The target was a bacterial Ig domain-containing protein. The site combined a hydrophobic patch of leucines and alanines, a strand region bearing threonine, proline and phenylalanine, and a loop with backbone groups open to hydrogen bonding.

Target sequence: MSVSPATAGGPSATFNATSQGAGSCTLTVSDDHGGSVSIPVSVTVPSPTPTPTPTATPTATPTPAFGPLTLSTSALTFSATLTTQSFTASEANYAGALNQDSATGDCAAIVAVTPPFVTGPAGDFAVTALASGSCTLHVSDDHGGSQPLAVTVP

Starting binder, an 89-residue helical minibinder: SEDEKIFLKILKEDLKQLAEAIKSGKEERIKNAINNFENHVNLFRKYLEKSREEGDDEEVDELFEALEMLEKEFEELVKEVEEKEKEKE

This is the structural model for those sequences.
């Protein structure tokens, strides 16, 4: 009738409950007088509200490293002034400006380059030869990357 | 000729970029756009002076007039820069 030890929450009382989850069993109680009583026992463990798995402290998801700053060519060789050639600048995972230095740099007296910058991860620059000479155009990002482009105008 | 029209196209693009830089308010973009226009005007003047020495006076005169119009537009944009700097304070 009363199962006093079974009401204790001790490890011994719960050893069946800790042994791989909920189950059903039939408890048969026998006495010395040949009596037998079967008691259906259903242990329904309330599904624990999942203990919040300790939320891993959000380790900041690593921001993908910027790819290399790359130009589609290392040189533009013109055959005449007042002609235009294009190149592509790219830098994977970079969303900032890719600037070119035709306004102030070595090429300022030799070419016109448009646009003044492109937004990453890639964009095209158009280079128009204006005067004879050789120079180096630089394309740069905002974190120390720079790539040269050799320009030759006959 | 077609070659001189390319110079004018470059100068018009430079003015567009200056106007966009002014809208952005980014001082470095504005300074670079000003430098671009000035550099290309200098190159275009040298080109036109050579063309005059070679005897293409009528076309060269028309191109100098177009250049002067673009320089006036440039001066108006530079004045706008100066006015915006006064408003910052």
């Amino acid at each position: 009738m009363s199962v006093s030890p079974a009401t204790a929450g001790g490890p011994s009382a719960t050893f069946n409950a800790t042994s791989q989850g909920a189950g059903s069993c039939t408890l048969t109680v026998s006495d010395d007088h040949g009596g037998s009583v079967s008691i259906p026992v259903s242990v329904t463990v309330p599904s624990p509200t999942p203990t919040p798995t300790p939320t891993a402290t959000p380790t900041a998801t690593p921001t993908p490293a910027f790819g290399p700053l790359t130009l589609s060519t290392s040189a533009l060789t013109f055959s005449a002034t007042l002609t235009t050639q294009s190149f592509t600048a790219s830098e994977a995972n970079y969303a900032g400006a890719l600037n070119q230095d035709s306004a102030t740099g070595d090429c300022a007296a030799i070419v016109a380059v448009t646009p003044p910058f492109v937004t990453g991860p890639a964009g095209d620059f158009a280079v128009t030869a204006l005067a004879s000479g050789s120079c180096t155009l630089h394309v740069s990002d905002d974190h120390g990357g720079s790539q040269p482009l050799a320009v030759t105008v006959p | 000729s077609e070659d001189e029209k390319i110079f004018l196209k470059i100068l018009k693009e430079d003015l567009k970029q200056l106007a966009e830089a002014i809208k952005s308010g980014k001082e470095e973009r504005i300074k670079n756009a000003i430098n671009n226009f000035e550099n290309h005007v200098n190159l275009f003047r040298k080109y036109l002076e050579k063309s005059r020495e070679e005897g293409d006076d009528e076309e060269v005169d028309e191109l100098f007039e177009a250049l002067e119009m673009l320089e006036k537009e440039f001066e108006e944009l530079v004045k706008e820069v100066e006015e915006k700097e006064k408003e910052k304070e």

All structures and binding outcomes here were predicted by computer, and none was measured.

On the binder's first helix, Asp3, Ile6 and Phe7 gathered around target Leu82, with Phe7 also reaching target Leu130. Binder Ile10, Glu13 and Gln17 followed target Ala112, Thr114 and Pro116. The second helix set Arg29 against target Phe117, Asn32, Asn36 and Asn39 around target Ala103, and His40 and Leu43 against target Leu130. Each mutant was built from the incumbent, the best design so far, and its substitutions were kept only if it did better.

## Mutant 1

When Ile10Met, Glu13Asp and Asn35Val were applied, predicted binding went down sharply. Binder Ile10 had rested on target Ala112 and Thr128, Glu13 had hydrogen-bonded to target Thr114, and Asn35 had only grazed the target. No reliable bound arrangement emerged, so the cause remained unclear.

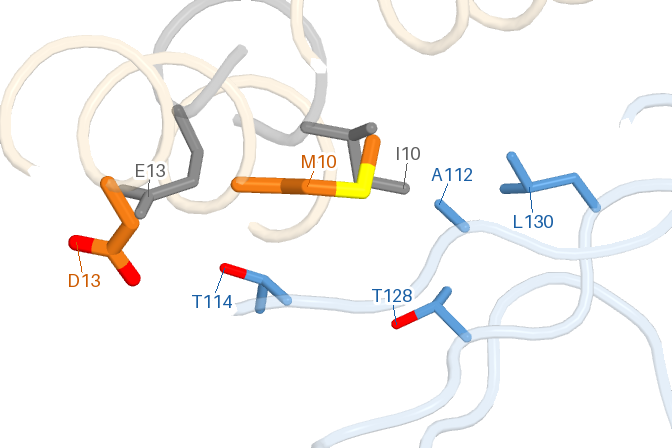
Ile10Met and Glu13Asp near target Ala112, Thr114 and Thr128, with old side chains gray, new ones orange and target residues blue. Throughout, dashed lines are the polar contacts of just the one model drawn; the discussion ignores those that don't recur across predictions.

## Mutant 2

Introduced into the starting binder, Asp3Trp and Ile10Gln improved predicted binding. Trp3 kept the contact with target Leu82, and its indole plausibly suited leucine better than a carboxylate had. Gln10 retained target Ala112 but left Thr128. Elsewhere, binder Tyr47 gained a hydrogen bond to the backbone of target Leu130, while Phe7 left target Leu82 and Glu13 lost its hydrogen bond. Neither substitution could be credited alone, and both entered the new incumbent.

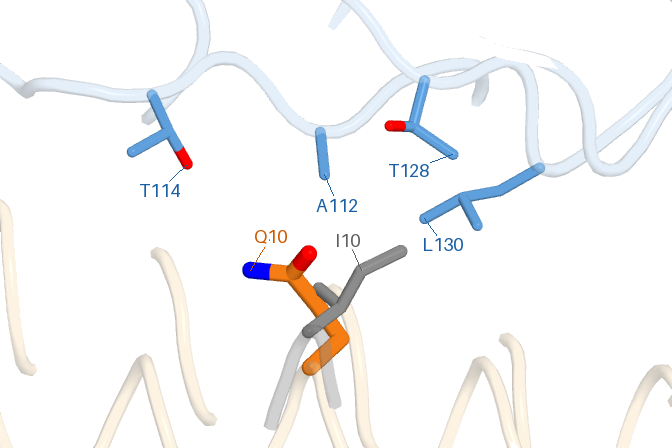
Ile10Gln beside target Ala112, Thr114, Thr128 and Leu130.

## Mutant 3

Judged against that incumbent, Lys5Glu, Glu13Ile and Glu68Lys conferred improved binding in the model, and all three were carried forward. Binder positions 5 and 68 had no lasting target contact before or after. Ile13 brushed target Thr114, where Glu13 no longer had a partner. Removing an unpaired charge may have helped, but so light a contact explained little.

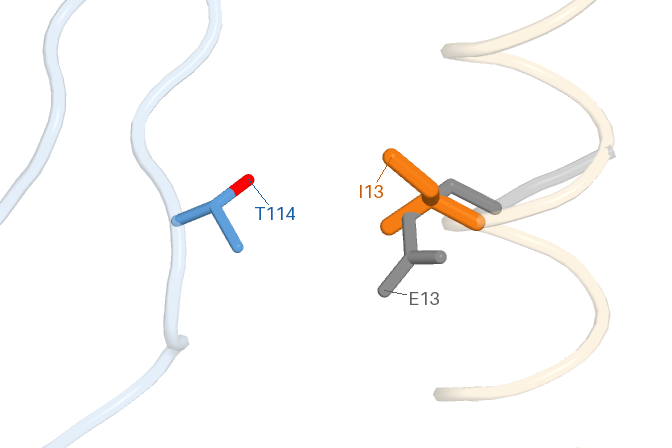
Glu13Ile beside target Thr114.

## Mutant 4

The computed outcome of Gln17Phe and His40Tyr was a large loss of binding. Phe17 spread from target Pro116 onto Pro115 and Phe117, while Tyr40 kept target Ala112 but lost Leu130. The binder shifted, parting Ile6 from target Leu82 and Asn32 from target Ala103. The larger rings may have fitted the original seating poorly.

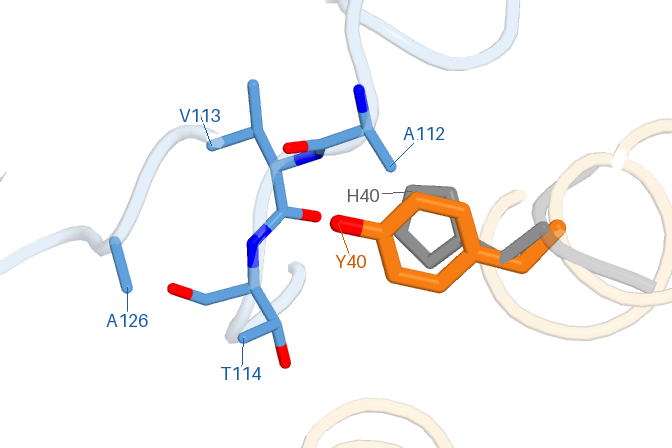
His40Tyr near target Ala112, Val113 and Thr114, with the old binder overlaid on the new pose.

## Mutant 5

With Arg29Asn and Asn39Lys, binding was predicted to deteriorate severely. Asn29 still lay against target Phe117, though without arginine's capacity for a cation–π interaction. Lys39 leaned on target Ala108, giving up asparagine's hydrogen bond to the backbone of target Ala103. Either change could have been costly.

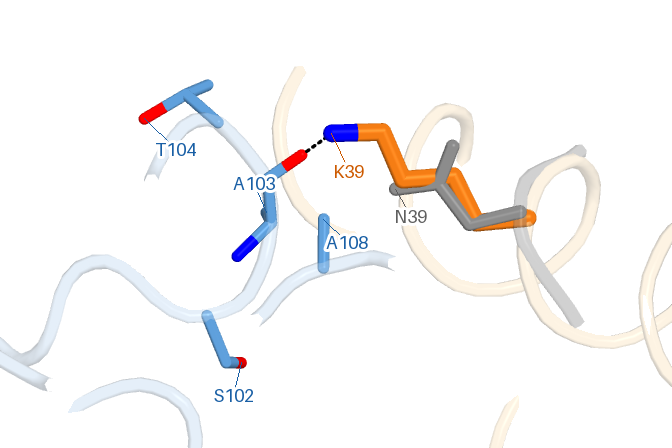
Asn39Lys beside target Ser102, Ala103, Thr104 and Ala108.

## Mutant 6

Modelled binding with Gln10Trp, Gln17Ser and Asn39Lys was weaker than for the incumbent. Where Gln10 had met target Ala112, Trp10 covered target Ala112 to Thr114 and Ala126 to Thr128. Ser17 kept target Pro116, and Lys39 hydrogen-bonded to the target backbone at Ser102, Ala108 and Val111 instead of Ala103. However, the binder moved, and its Ile6, Phe7 and Asn32 lost their partners, which apparently outweighed the new contacts.

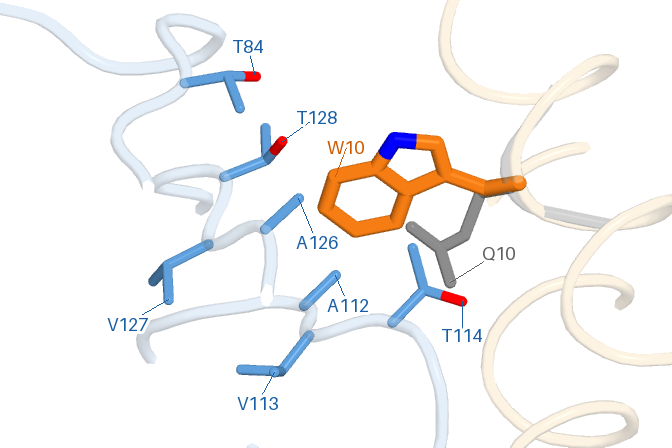
Gln10Trp near target Ala112 to Thr114 and Ala126 to Thr128, with the old binder overlaid on the new pose.

## Mutant 7

When only Gln10Trp and Gln17Ser were applied, predicted binding fell steeply. Trp10 sat on target Thr114 instead of Ala112, and Ser17 touched target Pro116 and Phe117. The binder again shifted and lost the Ile6, Phe7 and Asn32 contacts. Comparison with mutant 6 suggested that Lys39 had softened the loss in this background, perhaps through its backbone hydrogen bonds.

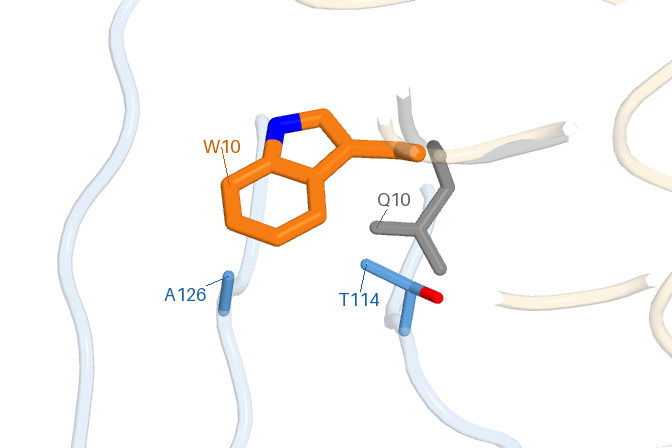
Gln10Trp near target Thr114 and Ala126, with the old binder overlaid on the new pose.

## Mutant 8

Introduced together, Gln10Trp, Glu28Arg and Leu43Val greatly impaired computed binding. Trp10 moved to target Thr114 and Ala126, previously idle position 28 formed a salt bridge with target Asp142, and the shorter Val43 kept target Leu130 but lost Ala109. As in both earlier Trp10 mutants, binder Ile6, Phe7 and Asn32 disengaged, suggesting that an indole here was too bulky for the original seating.

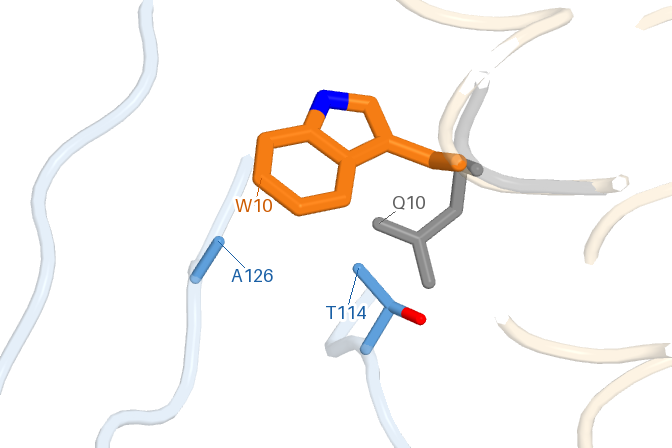
Gln10Trp beside target Thr114 and Ala126, with the old binder superposed on the new pose.

## Mutant 9

Against the incumbent, Phe7Met, Gln17Val and Tyr47Phe conferred much diminished predicted binding. Binder Phe7 and Gln17 had rested on target Leu130 and Pro116, respectively. Tyr47 had touched target Leu82 and hydrogen-bonded to the Leu130 backbone, a bond that phenylalanine's side chain cannot make. The mutant could not be placed reliably, leaving its contacts unknown.

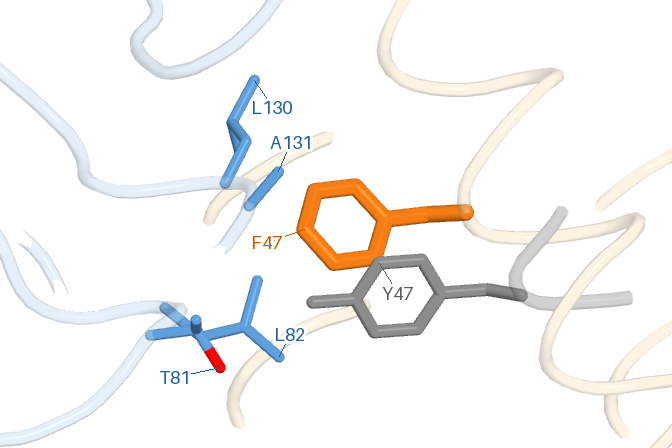
Tyr47Phe near target Thr81, Leu82, Leu130 and Ala131.

## Mutant 10

The predicted outcome of Phe7Asn and Arg29Ala was a heavy loss of binding. A small polar amide replaced the ring on target Leu130, and a methyl replaced the long side chain on target Phe117. No trustworthy complex resulted, possibly because both ends of the interface were stripped at once.

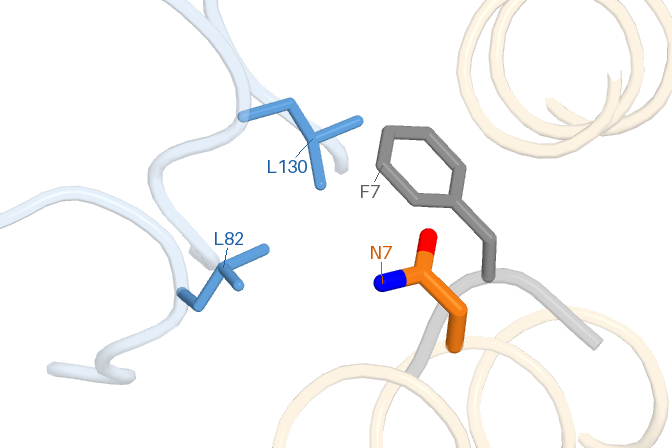
Phe7Asn near target Leu82 and Leu130.

## Mutant 11

For Arg29Asn with Lys88Arg, binding was expected to deteriorate greatly. Binder position 88, on the third helix, had no stable target contact in either form. Asn29 still met target Phe117, but the binder shifted, drawing Asn32 and Asn36 off target Ala103 and Gln10 off target Ala112. Shortening Arg29 was the likelier cause, though it was not tested alone.

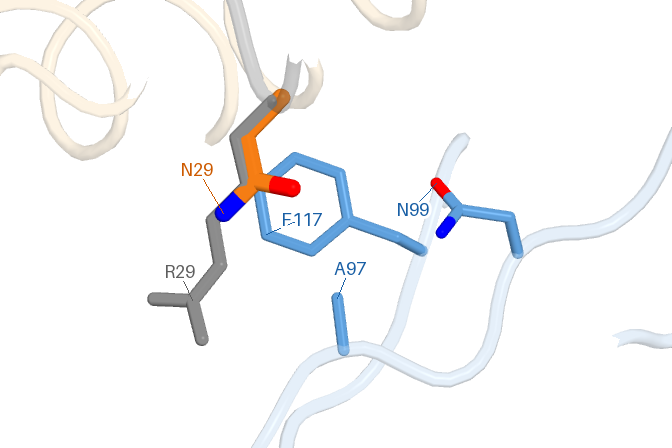
Arg29Asn near target Ala97, Asn99 and Phe117, with the old binder overlaid on the new pose.

## Mutant 12

Computed binding with Asn35Thr and Asn39Lys was far weaker than for the incumbent. Binder position 35 remained peripheral. Lys39 kept the backbone hydrogen bond to target Ala103 and added others to Ser102 and Ala108, but binder Trp3 left target Leu82. The extra bonds may not have repaid that loss and the cost of shielding a charge from water.

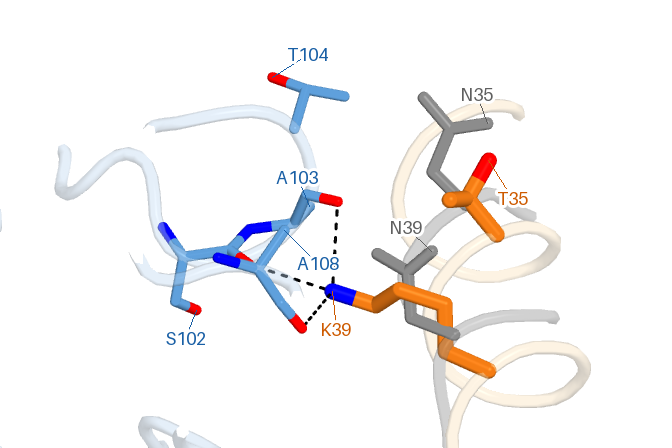
Asn39Lys and Asn35Thr beside target Ser102, Ala103, Thr104 and Ala108.

## Mutant 13

When Glu28Arg and Asn39Lys were applied, predicted binding stayed roughly flat, and the incumbent stood. Arg28 gained a salt bridge with target Asp101, and Lys39 traded its backbone bond for a salt bridge with target Asp106. Binder His40 gained hydrogen bonds to the target backbone, while Asn32 and Asn36 left target Ala103. The gains and losses seemed to cancel.

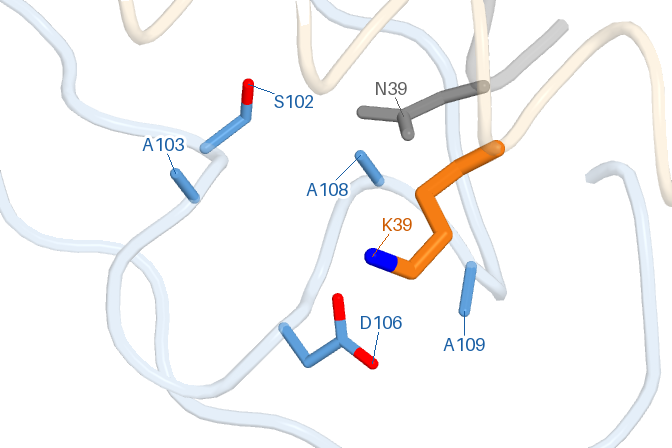
Asn39Lys near target Ala103, Asp106, Ala108 and Ala109.

## Mutant 14

Introduced into the incumbent, Phe7Met, Asn36Val and Leu43Met severely impaired modelled binding. Binder Phe7 and Leu43 had shared target Leu130, and Asn36 had lain against target Ala103. Flexible methionines may have fitted the leucine less snugly, but there was no dependable structure to confirm it.

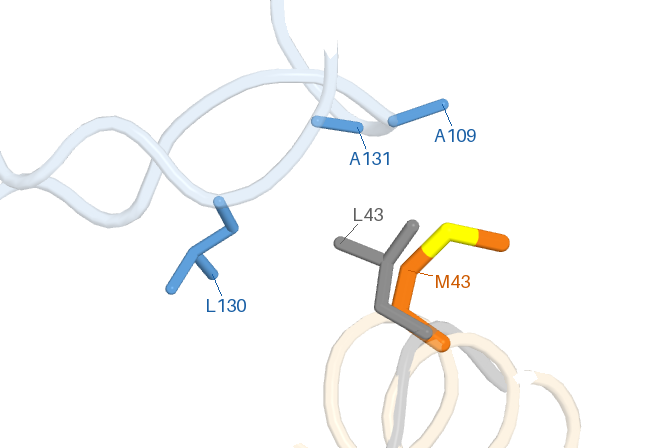
Leu43Met near target Ala109, Leu130 and Ala131, with the mutant overlaid on the earlier design's pose.

## Mutant 15

Judged against the incumbent, Asn39Lys and Tyr47Phe conferred far poorer predicted binding. Lys39 exchanged its hydrogen bond for contact with target Ala108, and Phe47 lost both target Leu82 and the bond to the Leu130 backbone. Binder Asn35 picked up a hydrogen bond to target Ala103, apparently without compensating. The tyrosine hydroxyl may have been holding its ring in place.

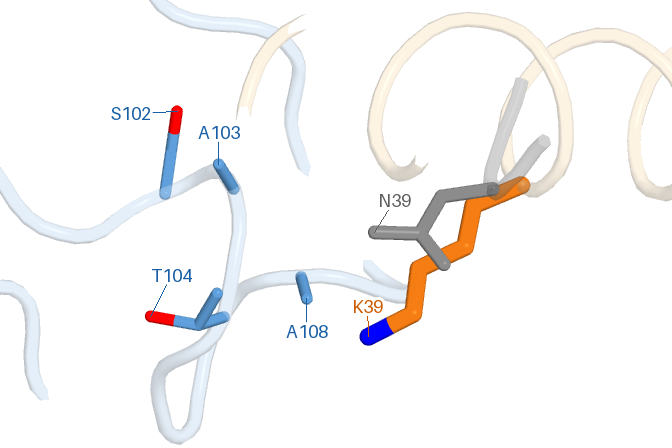
Asn39Lys near target Ser102, Ala103, Thr104 and Ala108.

## Mutant 16

The computed outcome of Phe7Gln, Arg29Ile and Tyr47Asn was a large loss of binding. Amides replaced the aromatic rings by target Leu82 and Leu130, and isoleucine replaced the arginine on target Phe117. No convincing placement was found, consistent with the leucines needing nonpolar cover, although the effects could not be separated.

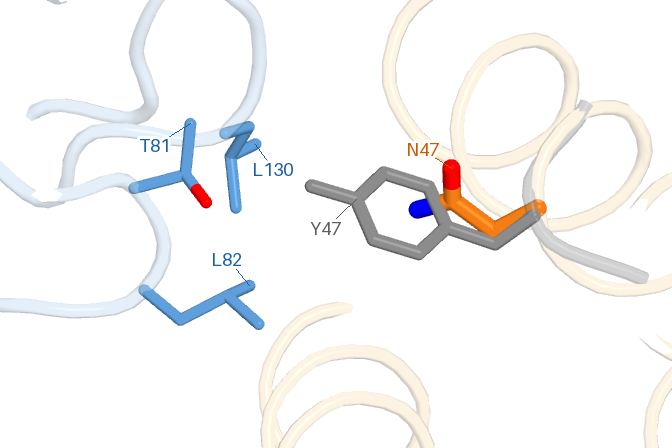
Tyr47Asn near target Thr81, Leu82 and Leu130, with the mutant overlaid on the earlier design's pose.

## Mutant 17

With Ile13Leu and Asn36Leu, binding was predicted to deteriorate markedly. Leu13 still skimmed target Thr114 and Leu36 still met target Ala103, so the direct contacts did not explain it. Binder Asn39 lost its backbone hydrogen bond and His40 left target Leu130, suggesting an indirect disturbance along the second helix.

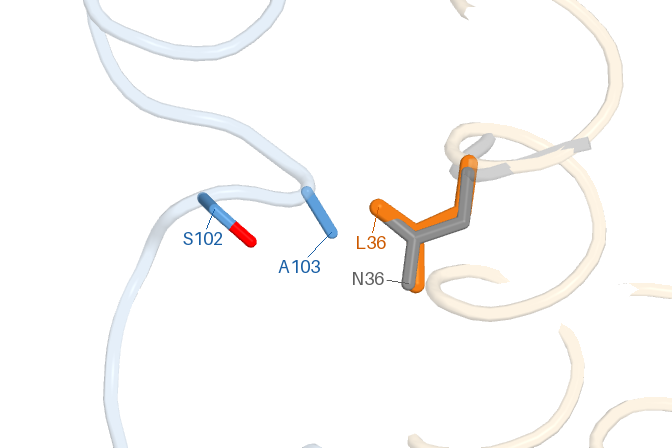
Asn36Leu beside target Ser102 and Ala103.

## What the predictions favored

The best design was mutant 3, which carried Asp3Trp, Lys5Glu, Ile10Gln, Glu13Ile and Glu68Lys and had a confidently predicted interface.

Final sequence: SEWEEIFLKQLKIDLKQLAEAIKSGKEERIKNAINNFENHVNLFRKYLEKSREEGDDEEVDELFEALKMLEKEFEELVKEVEEKEKEKE

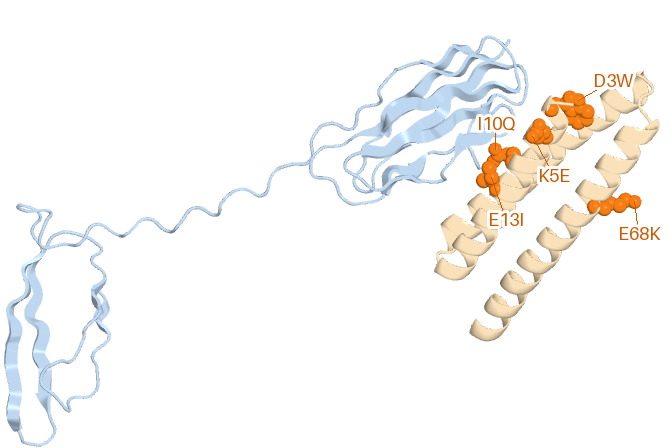
The final complex, with the target pale blue, the binder pale orange and side chains that differ from the start as orange spheres.

Because substitutions came in groups, preferences at single positions remained inferences. The predictions favored hydrophobic cover for target Leu82 and Leu130, supplied by binder Trp3, Ile6, Phe7, Leu43 and Tyr47, whose hydroxyl also reached the target backbone. Along target Ala112 to Phe117, they favored moderately sized binder residues, namely Gln10, Ile13, Gln17 and His40, with the long Arg29 on the phenylalanine ring. Around target Ala103, they favored the small amides of binder Asn32, Asn36 and Asn39.

They argued against tryptophan at binder position 10, larger rings at 17 and 40 together, and replacing Phe7, Arg29, Asn36 or Tyr47. Lys39 depended on its background, and no mutant carrying it beat the incumbent. Added contacts did not pay off in the predictions when they came with a shift that drew the binder off the target's leucine patch or its Ala103 loop.